A tryptophan on a loop is the most distinctive residue of this site on a bacterial hydrogenase maturation protease. Near it lie a glycine-rich loop and a helical surface of leucine, phenylalanine and valine side chains. The binder is a 66-residue minibinder that meets the site with two helices and the loop between them. Every structure and outcome here is computed, and none has been tested by experiment.

Target sequence: MKKSIVCIGSIWITEDMAGLQVYKRLQDTEHPRTVEVFFGGLSGLNLLPFLEQGGRVVFVDNVKGFAAPGRVVVLDQSQVIASRELRHYGHGAGLPFLLTVLPEVCTGTMPREIFLVGIEEKFTSESVQEAACLSLQIAENGRCCHGKEL

Starting binder: MKKLTREEFEEGFWAEVQKEFPFVDPNPPGYIRDPDDKVTKEEYEEFKKRKLELMEKWFEKYKARQ

The predicted pose of the binder on its target:
Amino acid sequence: MKKSIVCIGSIWITEDMAGLQVYKRLQDTEHPRTVEVFFGGLSGLNLLPFLEQGGRVVFVDNVKGFAAPGRVVVLDQSQVIASRELRHYGHGAGLPFLLTVLPEVCTGTMPREIFLVGIEEKFTSESVQEAACLSLQIAENGRCCHGKEL
Amino acid sequence: MKKLTREEFEEGFWAEVQKEFPFVDPNPPGYIRDPDDKVTKEEYEEFKKRKLELMEKWFEKYKARQ
């Protein structure tokens, strides 16, 4: 099964750099060879290739309206699609819309699972590390993992 | 009207985005073109809003031409 992390964000606008920071952290960290890590940039329709190879896809991005600033949240596909916070405030990724229309535009194999790991508003070294770790855990094991740490 | 292919849908969307926001890299699409390009916070917020509007517009065009 294909396992991917797709980090989304700006490389210039600090308020939207959480995805870039997590991407850099993952690139500097040894991780399972079974997990591929990509930078999806400003997002949009360029994300479609990542959603047409089956498997599990974990997106990483800035979010707003889910928790106290600096917190890390995890949303599954249905939560992303249903989120008014992601739809109504011009979220740069456009994930709710994209995931909604995916069945109508997909030319390959839709993922079995899709997650979003979000950093609320401003990132810190701690939240970047936490998001990186969660993204790897979820990409490797999914939400149905046993939740046990070794 | 002729069927709009998946490629024409994607290309049309990005062409319109790049026309409105020249700082967007045409290849690969979805990145800011040049590290030295200055993008203000205001321009970036407008880009995010318009990008979503254009995604919706192009999807409706794509759907109508199936």

Each variant carries one mutation in the binder and is compared with the best design so far, which at first is the starting binder.

What happens to predicted affinity when Ile32→Glu is introduced into the binder's loop?

Prediction: It rises sharply. Ile32 rests against the target's Trp12 and Leu42. Glutamate keeps those contacts and adds hydrogen bonds to the target's Ser10 and the backbone of Ile11. This loop offers polar groups that isoleucine cannot satisfy, so shedding the branched, oily side chain may matter as much as the new bonds. Glu32 is carried forward.

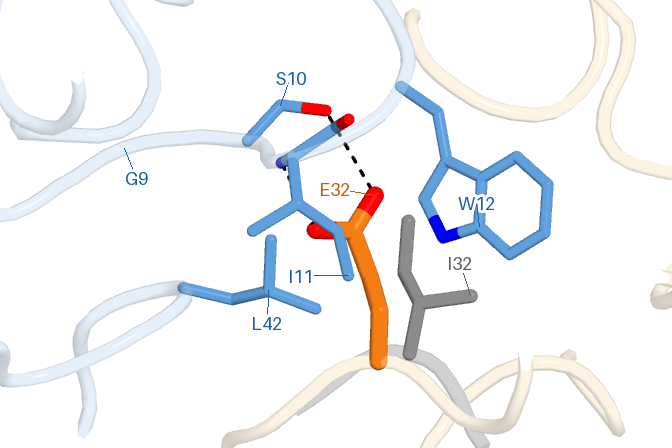
Ile32→Glu beside the target's Ser10, Ile11, Trp12 and Leu42, with the old side chain gray, the new one orange and target residues blue. Here and below, any dashes link polar atoms that lie close in one sampled model; the text goes by what most predictions agree on, which may be fewer bonds.

Does Leu52→Glu, in the second helix, leave the binder binding better or worse than the best design so far?

Prediction: Much worse. Leu52 lies against the target's Phe97, whereas glutamate leaves that ring and only grazes the target's Arg87 and Ala93. An aromatic face is probably better covered by leucine than by a charged group that prefers water. Leu52 stays.

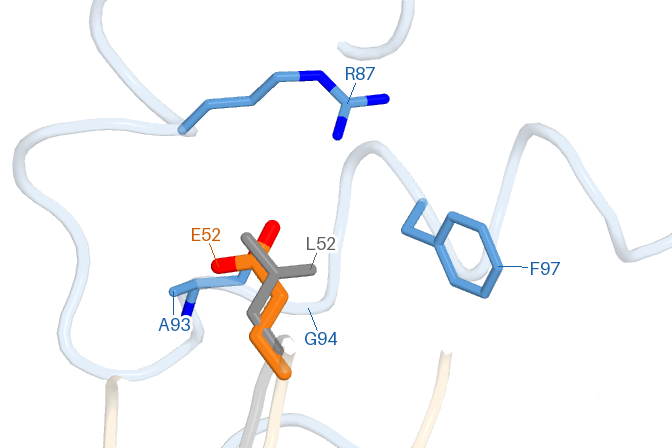
Leu52→Glu with the target's Arg87, Ala93 and Phe97.

Does Phe9→Tyr, in the first helix, raise predicted binding?

Prediction: It doesn't; it lowers it. Phe9 touches both Leu45 and Val105 on the target, while tyrosine reaches only Leu45. The added hydroxyl seems a poor match for this nonpolar spot, and Phe9 is kept.

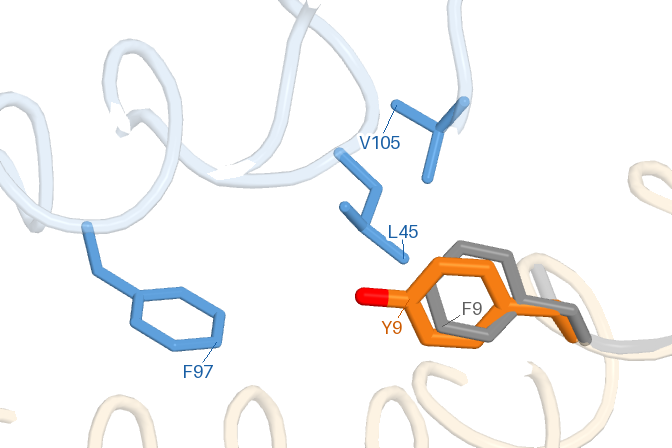
Phe9→Tyr among the target's Leu45, Phe97 and Val105.

Is Asp36→Pro, in the binder's loop, harmful or helpful to the modelled complex?

Prediction: Neither; it is roughly neutral. Aspartate just brushes the target's Trp12, and proline settles against it. Proline rings often pair well with aromatic ones, but this contact brings no clear gain, so the design keeps Asp36.

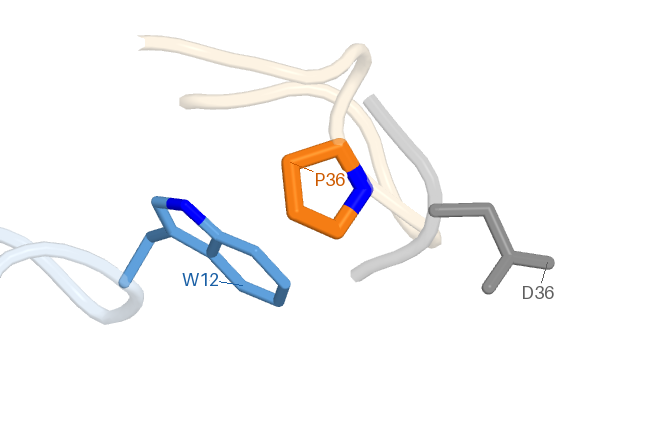
Asp36→Pro near the target's Trp12, with the old binder laid onto the new pose.

How does Lys63→Ile, near the end of the second helix, come out: better binder, worse binder or equivalent?

Prediction: A far worse binder. Lys63 makes only glancing contact with the target's Glu104. Isoleucine presses against that residue and its neighbour Val105, and the binder's Phe59 gains contacts, but the binder's Arg6, Trp14 and Leu52 each lose some. New packing at this edge may shift the binder away from a better fit elsewhere. Lys63 remains.

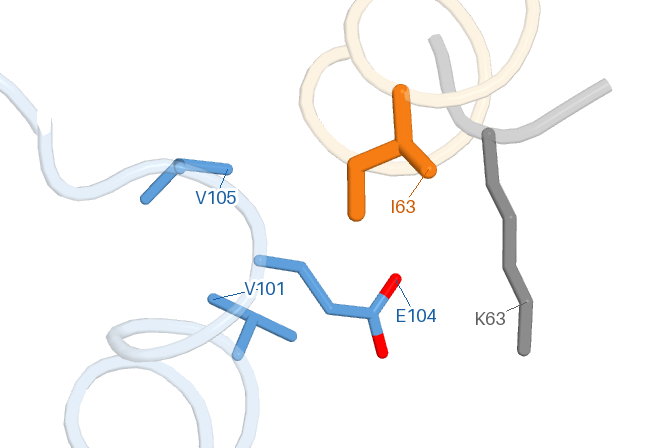
Lys63→Ile with the target's Val101, Glu104 and Val105.

What happens to predicted affinity with Phe47→Gly in the second helix?

Prediction: It falls steeply. Phe47 covers the target's Leu42, in the glycine-rich loop. With glycine there, the binder cannot be placed on the target with confidence, so no new contacts can be described. Losing the ring probably leaves a hole, and glycine may also loosen the helix. Phe47 is retained.

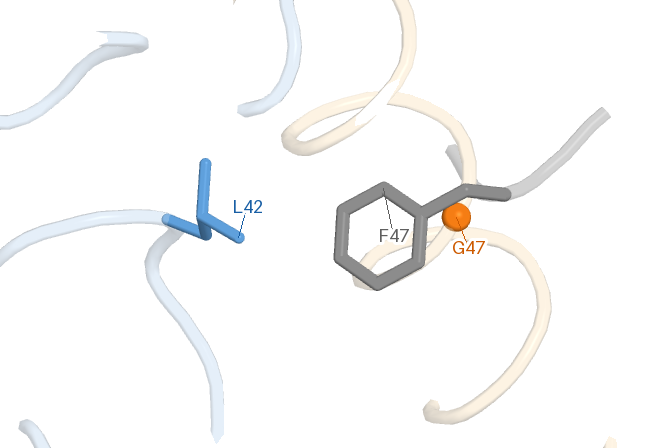
Phe47→Gly near the target's Leu42, with the variant laid onto the earlier design's pose.

Is binding expected to be better or worse with Lys48→Glu, also in the second helix?

Prediction: Worse. Lys48 leans on the target's His91, while glutamate brings a negative charge close to the target's Asp16. The salt bridge from the binder's Lys41 to the target's Glu15 also disappears. Repulsion from this acidic loop is the likely cause, and the mutation is dropped.

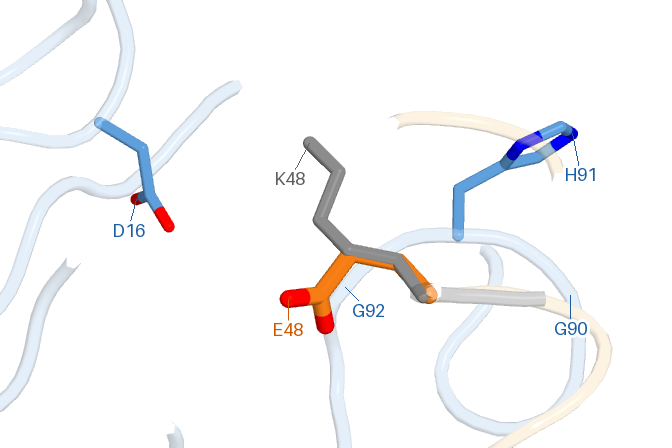
Lys48→Glu with the target's Asp16, Gly90 and His91.

Does Glu56→Asn, further along that helix, raise predicted binding?

Prediction: It doesn't; binding is about flat. Both side chains lie against the target's Phe97, which suggests that this contact needs neither glutamate's charge nor its full length. Glu56 stays.

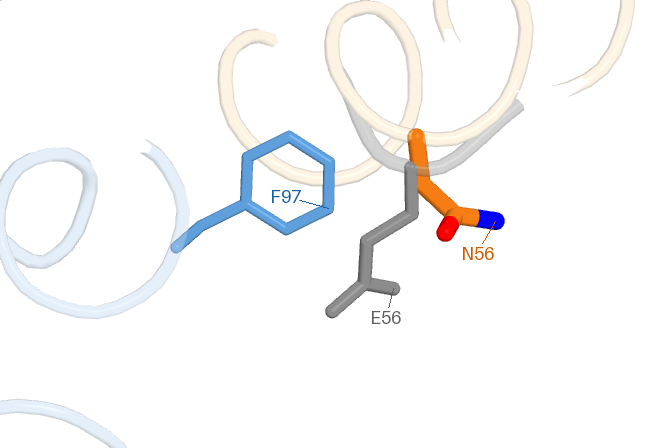
Glu56→Asn beside the target's Phe97.

Is Lys48→Gln harmful or helpful to the modelled complex?

Prediction: Neither, with little change either way. Glutamine keeps the contact with the target's His91 and also touches its Gly90. Set beside the glutamate variant, this suggests that a positive charge is optional here, while a negative one is costly. The design continues with Lys48.

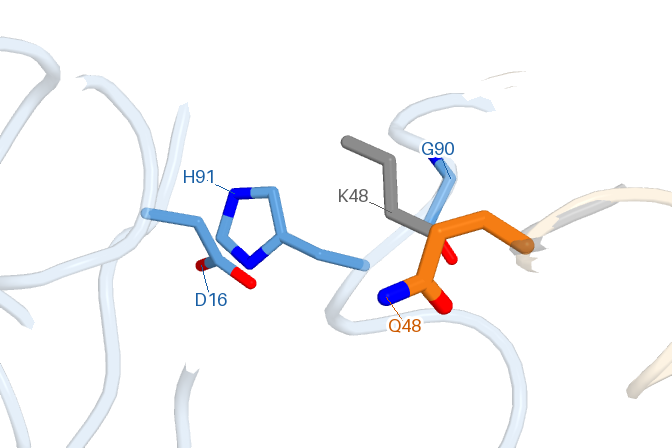
Lys48→Gln with the target's Asp16, Gly90 and His91.

Does Tyr44→Asn, in the second helix, make a better, worse or equivalent binder?

Prediction: A much worse binder. Tyr44 fits against the target's Ser10, Ile13, Asp16 and Leu42 and hydrogen-bonds to Asp16. Asparagine preserves a bond to Asp16 but packs only against Ile13. The binder's Gly30 and Tyr31 also lose their hydrogen bonds to the target's backbone. The ring's bulk appears to supply something that a hydrogen bond alone cannot, and Tyr44 is kept.

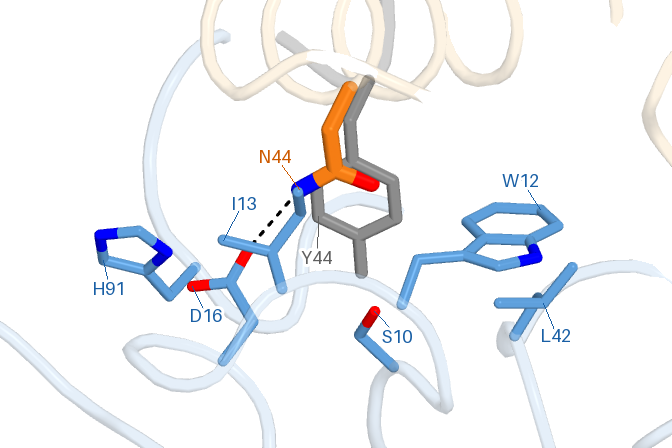
Tyr44→Asn among the target's Ser10, Ile13, Asp16 and Leu42.

What becomes of predicted affinity when Phe9→Arg is introduced?

Prediction: It drops a long way. Arginine abandons the target's Leu45 and turns toward its Leu48, Val105 and Thr107, forming a salt bridge with Glu52 and a hydrogen bond to the Val105 backbone. These are partners of the binder's Arg6, which loses its hold on Leu48, Val105 and Thr107. The new arginine seems to displace the existing one while leaving phenylalanine's nonpolar job undone. Phe9 stays.

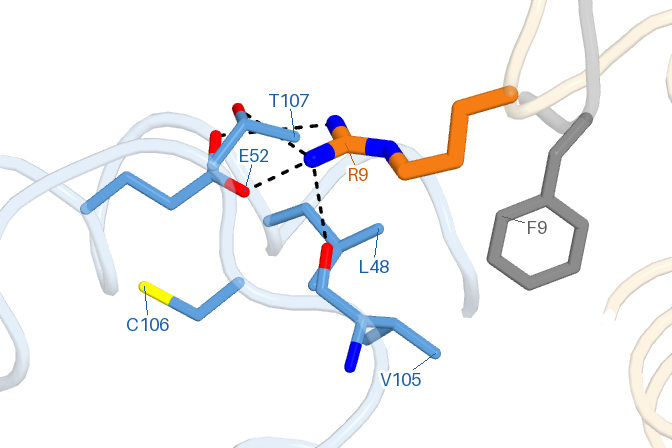
Phe9→Arg with the target's Leu48, Glu52, Val105 and Thr107, the old binder laid onto the new pose.

With Phe59→Ile in the second helix, is binding expected to be better or worse?

Prediction: Far worse. Phe59 spans the target's Phe97, Val101, Glu104 and Val105. Isoleucine reaches only Phe97 and Val101, and a new salt bridge from the binder's Lys63 to the target's Glu104 does not make up the difference. Being hydrophobic is apparently not enough without the ring's breadth. Phe59 is retained.

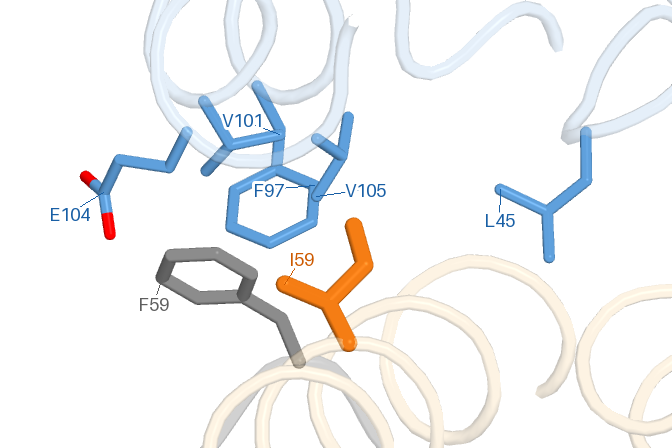
Phe59→Ile against the target's Phe97, Val101, Glu104 and Val105.

Does Arg6→Leu, early in the first helix, raise predicted binding?

Prediction: It doesn't; it lowers it greatly. Arg6 lies along the target's Leu48 and Thr107, pairs with its Glu52 and hydrogen-bonds to the backbone of its Val105. Leucine merely touches Val105, and contacts made by the binder's Phe13, Trp14 and Tyr44 are lost too. Arginine's long stem and charged tip probably anchor this end of the interface, and it stays.

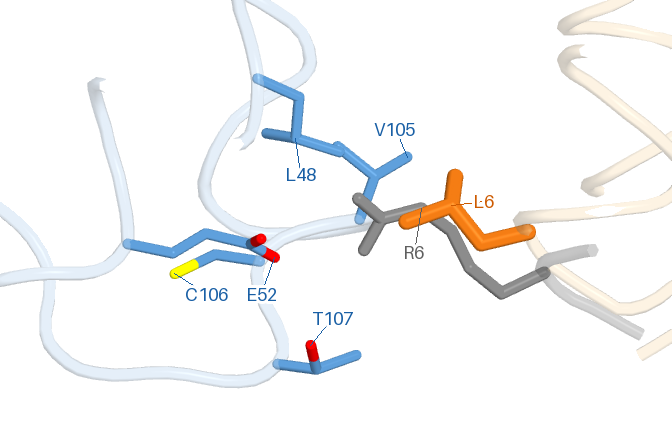
Arg6→Leu with the target's Leu48, Glu52, Val105 and Thr107.

Is Val39→Leu, in the binder's loop, harmful or helpful to the modelled complex?

Prediction: Very harmful. Val39 sits against the target's Ile13, whereas leucine finds no lasting contact with the target. The longer side chain may not fit the loop's shape, though the contacts alone hardly explain so large a loss. Val39 is kept.

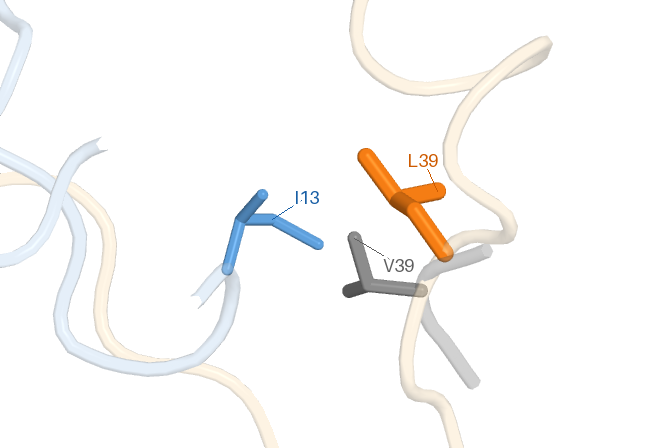
Val39→Leu beside the target's Ile13.

How does Phe59→Gln come out: better binder, worse binder or equivalent?

Prediction: A far worse binder. The ring that bridges the target's Phe97 and Val105 is gone, and the variant has no reliable modelled position on the target. Together with the isoleucine result, this suggests that the patch needs a side chain both large and nonpolar. Phe59 again stays.

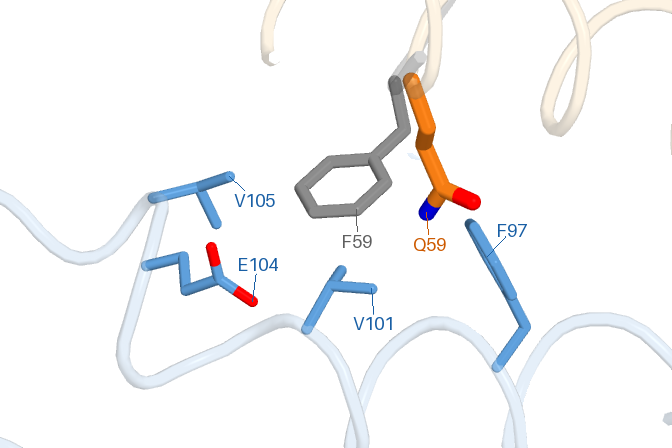
Phe59→Gln near the target's Phe97, Val101, Glu104 and Val105, with the variant laid onto the earlier design's pose.

What happens to predicted affinity when Glu32→Gly is introduced into the binder's loop?

Prediction: It rises. Glycine gives up glutamate's hydrogen bonds and only skims the target's Ile11, Trp12 and Leu42. Around it, however, the binder's Phe23 now meets the target's Trp12, the backbone of the binder's Asp34 hydrogen-bonds to that tryptophan, and the binder's Pro35 meets the target's Ile11. Some contacts go, including the salt bridge from the binder's Lys41. Since glycine outdoes glutamate, which outdoes isoleucine, freedom for the loop to settle may count for more than this side chain's own contacts. Gly32 is carried forward.

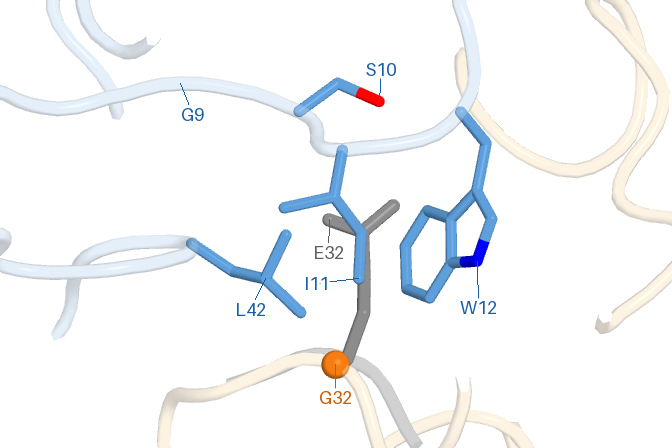
Glu32→Gly beside the target's Ser10, Ile11, Trp12 and Leu42.

Is binding expected to be better or worse after Lys63→Tyr?

Prediction: Much worse. Lysine only grazes the target's Glu104, while tyrosine moves onto its Val105, and the binder's Phe9 and Tyr62 both lose their contact with that valine. Like isoleucine, tyrosine seems to intrude on a surface that is already well covered. Lys63 remains.

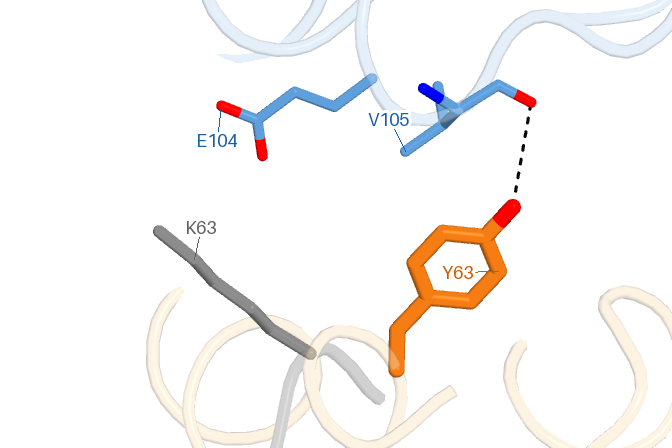
Lys63→Tyr with the target's Glu104 and Val105, the old binder laid onto the new pose.

Does Lys63→Arg raise predicted binding?

Prediction: It doesn't; binding is about level. Arginine turns lysine's faint contact with the target's Glu104 into a salt bridge, but such pairs often add little at an edge where water competes. A flexible, positive side chain seems sufficient, and Lys63 is kept.

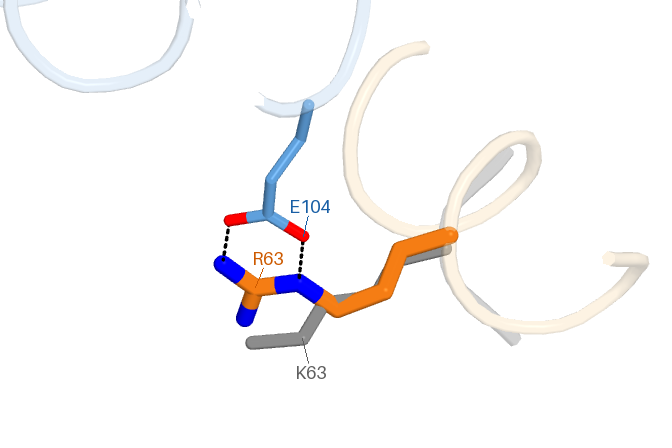
Lys63→Arg beside the target's Glu104.

The best design overall differs from the start only by Ile32→Gly, reached by way of glutamate. It is predicted to bind far better than the starting binder, with a confidently modelled interface.

Final binder: MKKLTREEFEEGFWAEVQKEFPFVDPNPPGYGRDPDDKVTKEEYEEFKKRKLELMEKWFEKYKARQ

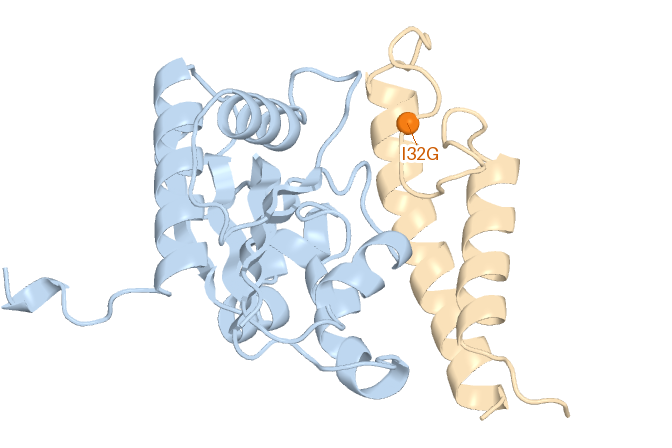
The whole final complex, with the target pale blue, the binder pale orange and the changed position, Ile32→Gly, as orange spheres.

For this target, the predictions favor nonpolar cover on the helical surface: the binder's Phe9 against the target's Leu45 and Val105, its Leu52 against Phe97, and its broad Phe59 ring stretching from Phe97 to Val105. Beside that patch they favor the binder's Arg6, paired with the target's Glu52. On the target's loops they favor the binder's Phe47 over Leu42, its Tyr44 both packing and bonding to Asp16, and its compact Val39. Glycine does best of the residues tried at binder position 32, where the surrounding loop meets the target's Trp12.

The predictions tolerate proline at binder position 36, glutamine at 48, asparagine at 56 and arginine at 63, without clear gain. They disfavor shrinking the binder's Tyr44, Phe47 or Phe59, adding polar groups at its positions 9 or 52, placing a negative charge at 48, and crowding the target's Val105 with a bulky uncharged side chain at binder position 63.